# A helical minibinder against a DUF2294 family protein

The target was a DUF2294 family protein from Actinomycetota, possibly a single domain of it, and the starting design was a minibinder of 86 residues. Every structure, and every judgment of whether binding rose, fell or held, came from computation rather than measurement.

Target sequence: MAVSPEDRSGELGDARVPTDRERISTAIVHTYKREFGKGPESIRVHIADDTVMALLRGGFSIVEESLRRSGRAEVVRDQRRAFGDMVAPTLAAAVSEVIGREVVQVLADTSQDPDLSVVVFVLARA

Starting design: MSEEEKEEEKQLSEEEFEKEAKKLIKEIKKEIDDLDDDEKEGLLGQLKMLLRLAKFNGNINILALNQIKVQILQMIKMVRINRKKQ

Modelled complex:
């Protein structure tokens, strides 16, 4: 008489499966947090044909904001671009694993006002 | 080229570089101990990013660590200046 109905929840588990967009968003945020200890304040992922685009908003540290306010936005831009180059292969691998298609190119850029970064993953043609 | 510059350009093993990087992190932690938690987190995050970029670029040497130290000290200065302006 000791078995509760909740003990069988595995058979009735959540039927919702995250979309590829949601899985890619999670993977990108996790990669940023793992590699650098922080991620963006928000992320938007769009998938269309042979492209995946991620738009990352926010995530300036107090240090980066201080550099920007001191007229050194170019330092922030250059570091963000170098960082983007360093993590691009990791991001591409994460995207490819989720979507099941090869990423043949990663294109990225960053803005400091407003605080945005964009990463575009070009997928191998089907 | 001076003897000090030659010594600083010597390639370190990854283990040697990590040891020197940890010494630098400790030094910076002491330097910023008086700052707010958000400022400390931001500065240490920048230091770790610069260290990772040095490894990524193959600059596993004392010269890179000294350059990173100069950069992070400048960032600390900017943070302190901007505190006074608020």
């Amino acid at each position: 008489m000791a078995v509760s109905p909740e003990d069988r929840s595995g058979e009735l588990g959540d039927a919702r499966v995250p979309t590829d967009r949601e899985r890619i968003s999670t993977a990108i945020v996790h990669t940023y947090k793992r590699e650098f200890g922080k991620g963006p304040e928000s992320i938007r992922v769009h998938i269309a044909d042979d492209t995946v685009m991620a738009l990352l908003r926010g995530g300036f540290s107090i240090v980066e904001e201080s550099l920007r306010r001191s007229g050194r936005a170019e330092v922030v831009r250059d570091q963000r671009r170098a960082f983007g180059d360093m993590v691009a292969p990791t991001l591409a691998a994460a995207v490819s694993e989720v979507i099941g298609r090869e990423v043949v190119q990663v294109l990225a850029d960053t803005s400091q006002d407003p605080d945005l970064s964009v990463v575009v993953f070009v997928l191998a043609r089907a | 080229m001076s003897e000090e510059e030659k010594e600083e350009e010597k390639q370190l093993s990854e283990e040697e570089f990590e040891k020197e990087a940890k010494k630098l992190i400790k030094e910076i932690k002491k330097e910023i101990d008086d700052l707010d938690d958000d400022e400390k987190e931001g500065l240490l995050g920048q230091l770790k990013m610069l260290l990772r970029l040095a490894k990524f670029n193959g600059n596993i040497n004392i010269l890179a660590l000294n350059q990173i130290k100069v950069q992070i000290l400048q960032m600390i200065k900017m943070v302190r200046i901007n505190r006074k302006k608020q």

The binder lay with its third and fourth helices against a largely helical face of the target. On helix 3, D38 and E39 rested on target I62, while L43 and Q46 met target V63. Farther along, M49, L53 and F56 covered a mostly nonpolar patch that included target F36, A82, F83 and M86, and R52 formed a salt bridge with target E35. From helix 4, M75, M78, V79 and N82 lined target V63, S66, L67 and S70.

Each variant was made from, and compared with, the best design so far, called the parent. All substitutions were in the binder.

## 1. G42S

G42, on helix 3, only grazed target V63. With the starting design as the baseline, G42S raised predicted affinity by a large margin, and the variant became the parent. Serine hydrogen-bonded to the backbone of target I62 and V63, and binder L53 gained contact with target F83. A small hydroxyl side chain probably suited this close approach, reaching the backbone without pushing the helices apart.

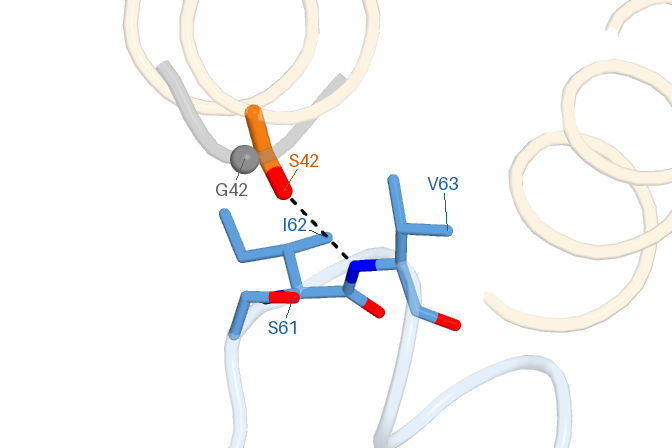
G42S beside target S61, I62 and V63, with the old side chain gray, the new one orange and target residues blue. Dashes in these pictures mark polar contacts in a single prediction; a bond that most other predictions lack is treated as absent in the text.

## 2. L53I

L53, on helix 3, lay against target A82, F83 and M86. The L53I variant showed essentially unchanged binding in the prediction and was not retained. Isoleucine kept A82 and M86 but no longer reached F83, which suggested that this particular contact was dispensable.

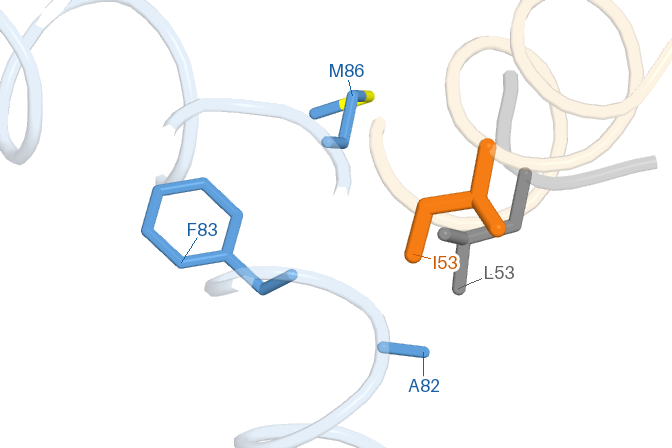
L53I with target A82, F83 and M86.

## 3. Q46H

Q46, on helix 3, rested on target V63 and hydrogen-bonded to target Q79. Introducing Q46H was expected to leave binding intact, and the parent stayed as it was. Histidine reproduced both interactions, presumably because its ring, like the glutamine amide, combines a flat surface with hydrogen-bonding atoms.

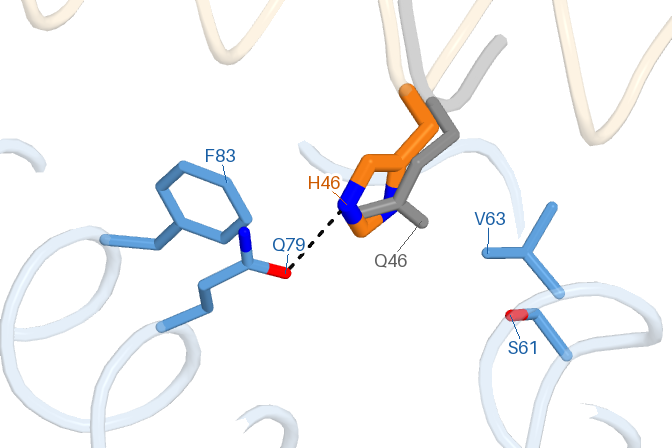
Q46H among target S61, V63, Q79 and F83.

## 4. S42W

S42 hydrogen-bonded to the backbone of target I62 and V63. As for the S42W variant, it was predicted to bind far worse. No reliable placement on the target emerged. Tryptophan lacks the hydroxyl and was probably much too large for a position so near the target's main chain.

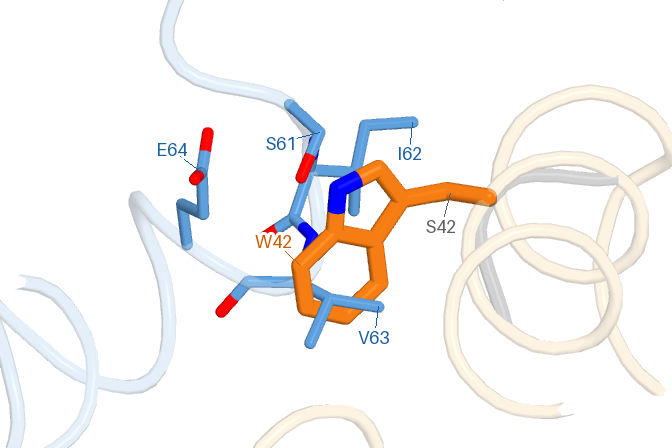
S42W, laid onto the parent's pose, beside target I62, V63 and E64.

## 5. V79P

V79, on helix 4, sat against target V63. In terms of modelled binding, V79P made the binder far inferior to the parent, and the complex could not be modelled with confidence. Proline has no backbone amide hydrogen to donate, so it may have distorted the helix that carried the neighbouring contacts.

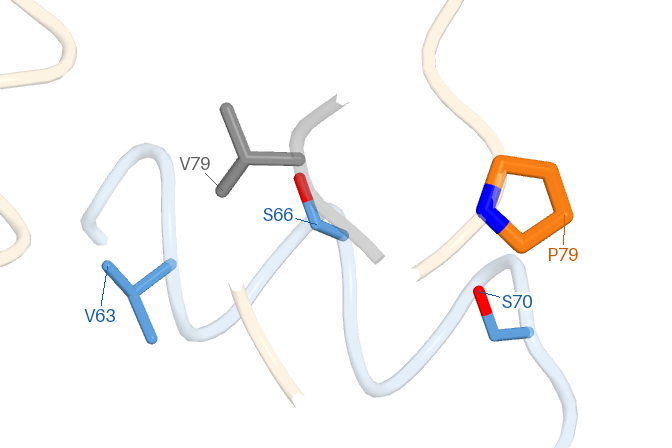
V79P, laid onto the parent's pose, near target V63, S66 and S70.

## 6. D38K, L53I, F56M and Q74A

On helix 3, D38 contacted target I62, L53 the patch around target A82, and F56 target M86. Q74, on helix 4, brushed target R72. Relative to the parent, these substitutions sharply lowered predicted affinity, leaving no dependable pose. L53I had been tolerated alone, so the cause probably involved the charge reversal at 38, the lost ring at 56, the truncation at 74 or their combination.

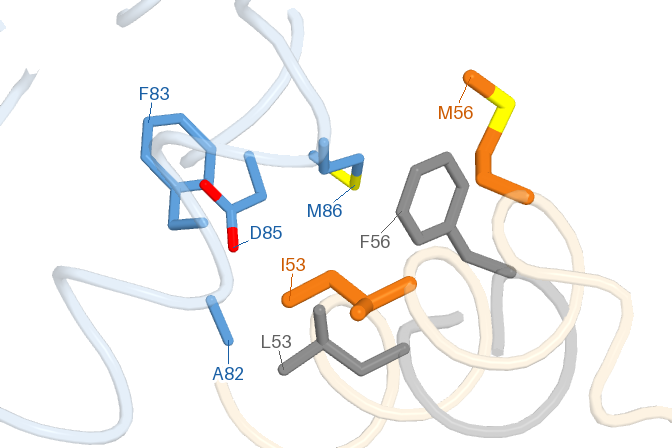
L53I and F56M with target A82, F83, D85 and M86.

## 7. M49W, L53M, M78Q and Q86Y

M49 lay on target F83, L53 on target A82, F83 and M86, and M78 on target S66 and S70. Q86, at the binder's C-terminus, skimmed target R69. The variant showed greatly reduced binding in the computation, and its position on the target was uncertain. Tryptophan may have crowded the space that flexible M49 had filled, although its effect was not isolated.

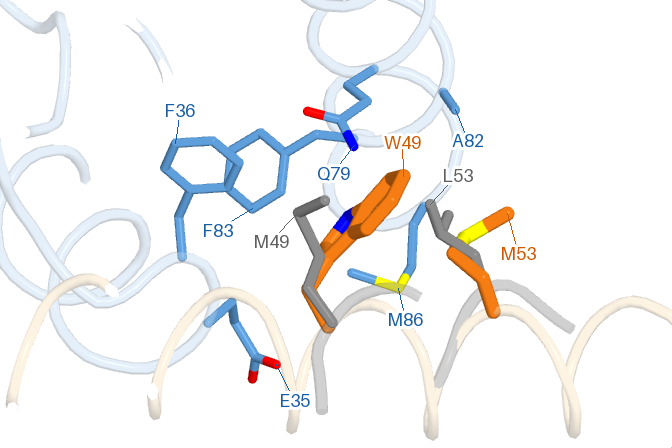
M49W and L53M facing target F36, A82, F83 and M86.

## 8. L53N

L53 covered the nonpolar side chains of target A82, F83 and M86. Introducing L53N was predicted to lower binding steeply. Asparagine hydrogen-bonded to the backbone of A82 but gave up the packing, while binder R52 added a contact with target E35. The new bond apparently did not repay the cost of placing a short polar group on a hydrophobic surface.

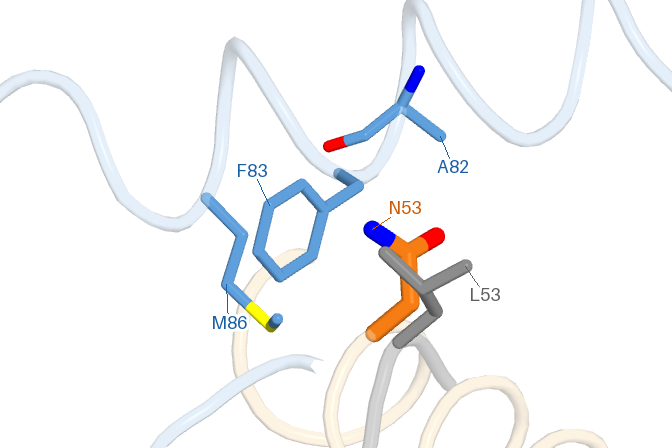
L53N with target A82, F83 and M86.

## 9. L53E

The same leucine, spanning target A82, F83 and M86, was next exchanged for glutamate. This variant was expected to bind far worse. E53 touched only A82, and binder M78 lost contact with target S66. Partly burying a carboxylate without a positive partner is costly, which likely compounded the loss of nonpolar contact.

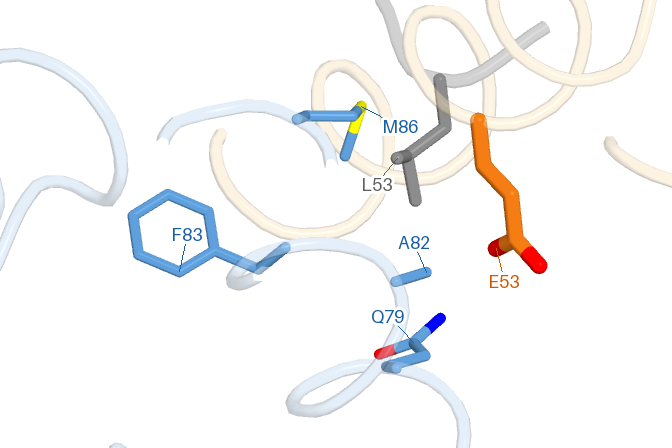
L53E near target Q79, A82, F83 and M86.

## 10. Q71L

Q71, on helix 4, made only glancing contact with target Q79. For predicted binding, Q71L left the binder inferior to the parent. Leucine touched Q79 just as lightly, so the contacts did not explain the decline. A polar side chain may simply have been a better neighbour for the target's amide.

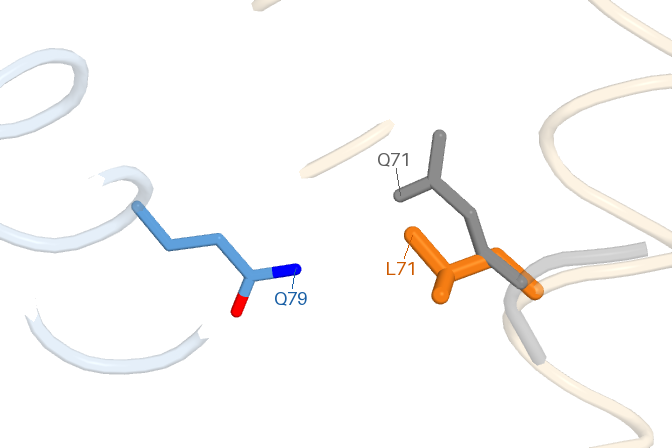
Q71L beside target Q79.

## 11. D38W, S42Y, R52N and M78S

D38 rested on target I62, and S42 bonded to the target backbone nearby. R52 paired with target E35 and lay on target M86, while M78 met target S66 and S70. Against the parent, this set greatly lowered computed affinity, and no convincing complex resulted. Tyrosine at 42 recalled the bulk of S42W, but asparagine at 52 also removed the charge needed for the salt bridge, and any of the substitutions could have contributed.

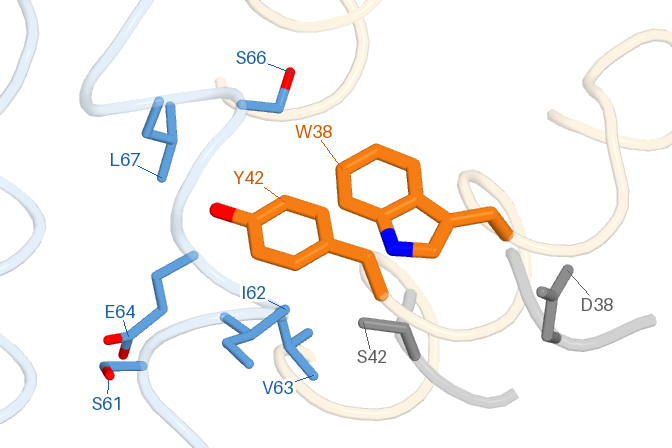
S42Y and D38W near target S61, I62, V63 and E64.

## 12. L43Y, M49F, F56L and Q71T

L43 contacted target V63, M49 target F83 and F56 target M86, while Q71 lay just within reach of target Q79. The variant showed much weaker predicted binding, with no trustworthy pose. The helix 3 replacements were all largely hydrophobic, so shape may have mattered as well as nonpolar character, though Q71T could also have been responsible.

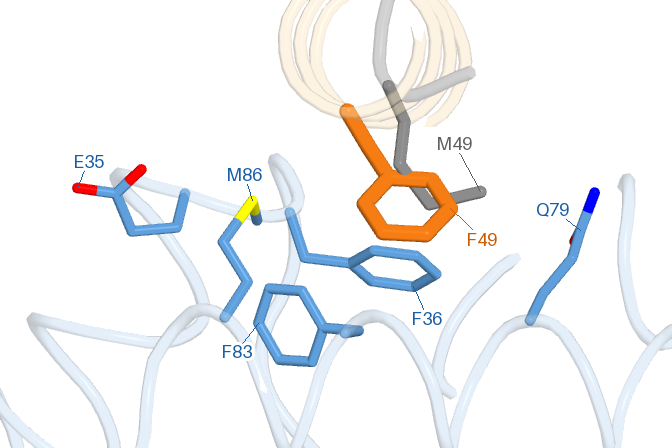
M49F among target E35, F36, Q79, F83 and M86.

## 13. S42F, M49I, F56K and N82Y

S42 and N82 hydrogen-bonded to the target backbone, the former at I62 and V63 and the latter at S66. M49 and F56 lay on target F83 and M86, respectively. Introducing these substitutions was expected to cut binding severely, and the binder could not be placed reliably. Aromatic rings had replaced small hydrogen-bonding groups and a charge faced M86, all plausible but unseparated causes.

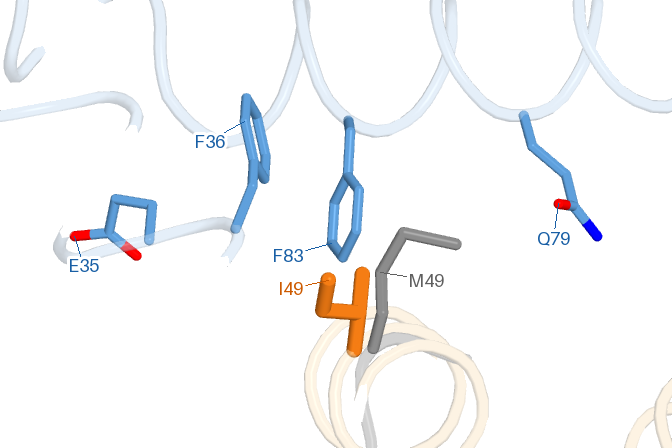
M49I, laid onto the parent's pose, with target F36, Q79 and F83.

## 14. L43E, R52Q, F56Y and V79A

L43 and V79 flanked target V63 from different helices, R52 paired with target E35, and F56 rested on target M86. This variant was modelled as binding far worse, without a well-defined pose. Thinning the nonpolar cover over V63 while neutralizing the partner of E35 may have weakened both ends of the interface at once.

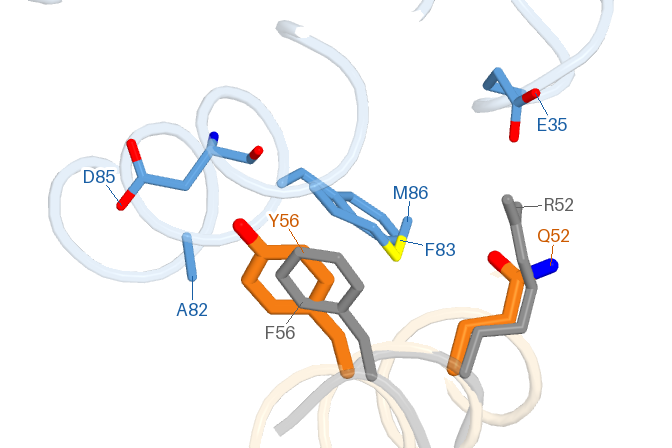
R52Q and F56Y, laid onto the parent's pose, near target E35, D85 and M86.

## 15. Q46L, L50Q, R52H and F56L

On helix 3, Q46 lay on target V63 and hydrogen-bonded to target Q79, which L50 grazed. R52 bridged to target E35, and F56 met target M86. In predicted binding, the variant was far inferior to the parent, and its docking was uncertain. Leucine could not keep the bond to Q79, and histidine, shorter and usually neutral, was unlikely to keep the salt bridge. Neither effect was tested alone.

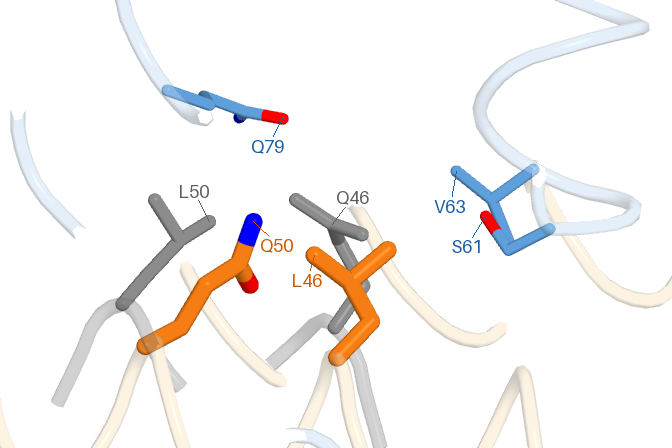
Q46L and L50Q near target S61, V63 and Q79.

## 16. L53Y

L53 sat on target A82, F83 and M86. With the parent as the baseline, L53Y kept predicted affinity about level and was not adopted. Tyrosine contacted the same residues. Taken with isoleucine, asparagine and glutamate, this suggested that the position needed a substantial nonpolar surface but was permissive about its shape.

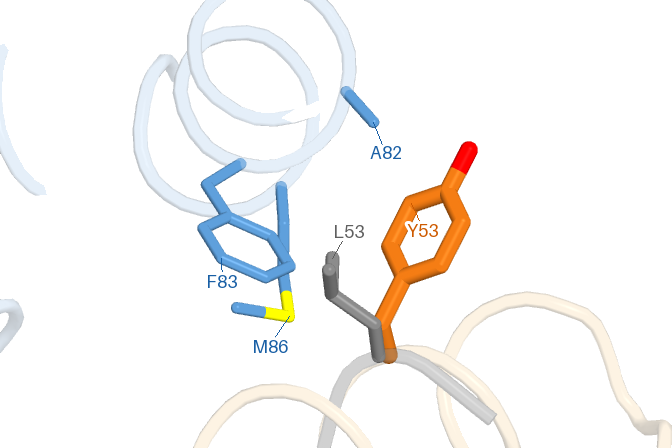
L53Y with target A82, F83 and M86.

## 17. G45D, Q46H, R52K and M78A

G45, on helix 3, had no persistent target contact. Q46 met target V63 and Q79, R52 engaged target E35 and M86, and M78 lay on target S66 and S70. The variant showed improved predicted binding, and all its substitutions were carried forward.

D45 lightly touched target F36 and G37, and H46 added contact with F36 while keeping V63 and Q79. K52 preserved the salt bridge and the M86 contact, though not the bond to the E35 backbone. A78 sat against target S66 and L67. Elsewhere, binder Q71 gained a hydrogen bond to target Q79, and L53 lost target F83. The smaller alanine may have let helix 4 settle differently, but no substitution could be credited individually, and Q46H alone had been neutral.

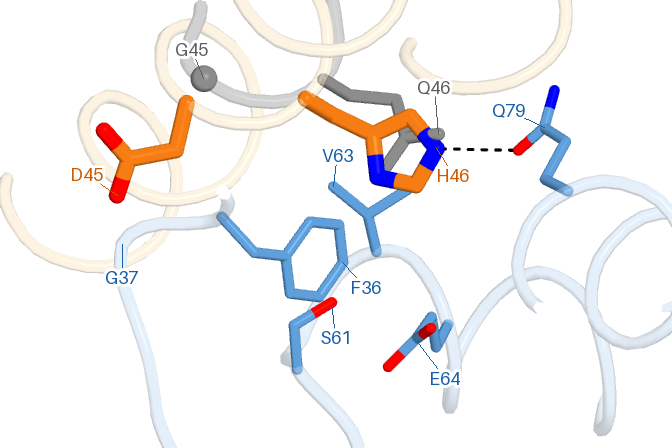
Q46H and G45D near target F36, G37, V63 and Q79.

## The resulting design

The best design overall was variant 17, carrying G42S, G45D, Q46H, R52K and M78A. It was predicted to bind far better than the starting design, and its interface was modelled with confidence.

Final design: MSEEEKEEEKQLSEEEFEKEAKKLIKEIKKEIDDLDDDEKESLLDHLKMLLKLAKFNGNINILALNQIKVQILQMIKAVRINRKKQ

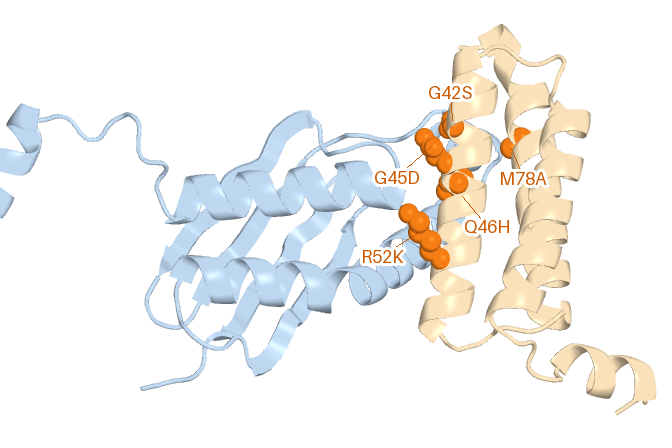
The whole final complex, with the target pale blue, the binder pale orange and the side chains that differ from the start as orange spheres.

## What the target wants from a binder

The predictions favored close cover of target I62 and V63, supplied by binder D38, E39, L43, M75 and V79, with a small hydrogen-bonding serine at 42 reaching the target backbone. They also favored nonpolar side chains over target F36, A82, F83 and M86. M49, L53 and F56 filled that role, and isoleucine or tyrosine served about equally at 53.

Around these patches, the best model had polar partners: histidine at 46 and glutamine at 71 for target Q79, a long positive side chain at 52 for target E35, and asparagine at 82 for target S66 and S70. It also accommodated aspartate at 45 and alanine at 78. The preferences at 49, 52, 56 and 82 were less certain, because those positions changed only in combinations.

The predictions argued against bulky aromatics at 42, small polar or acidic residues at 53, leucine at 71 and proline within helix 4 at 79.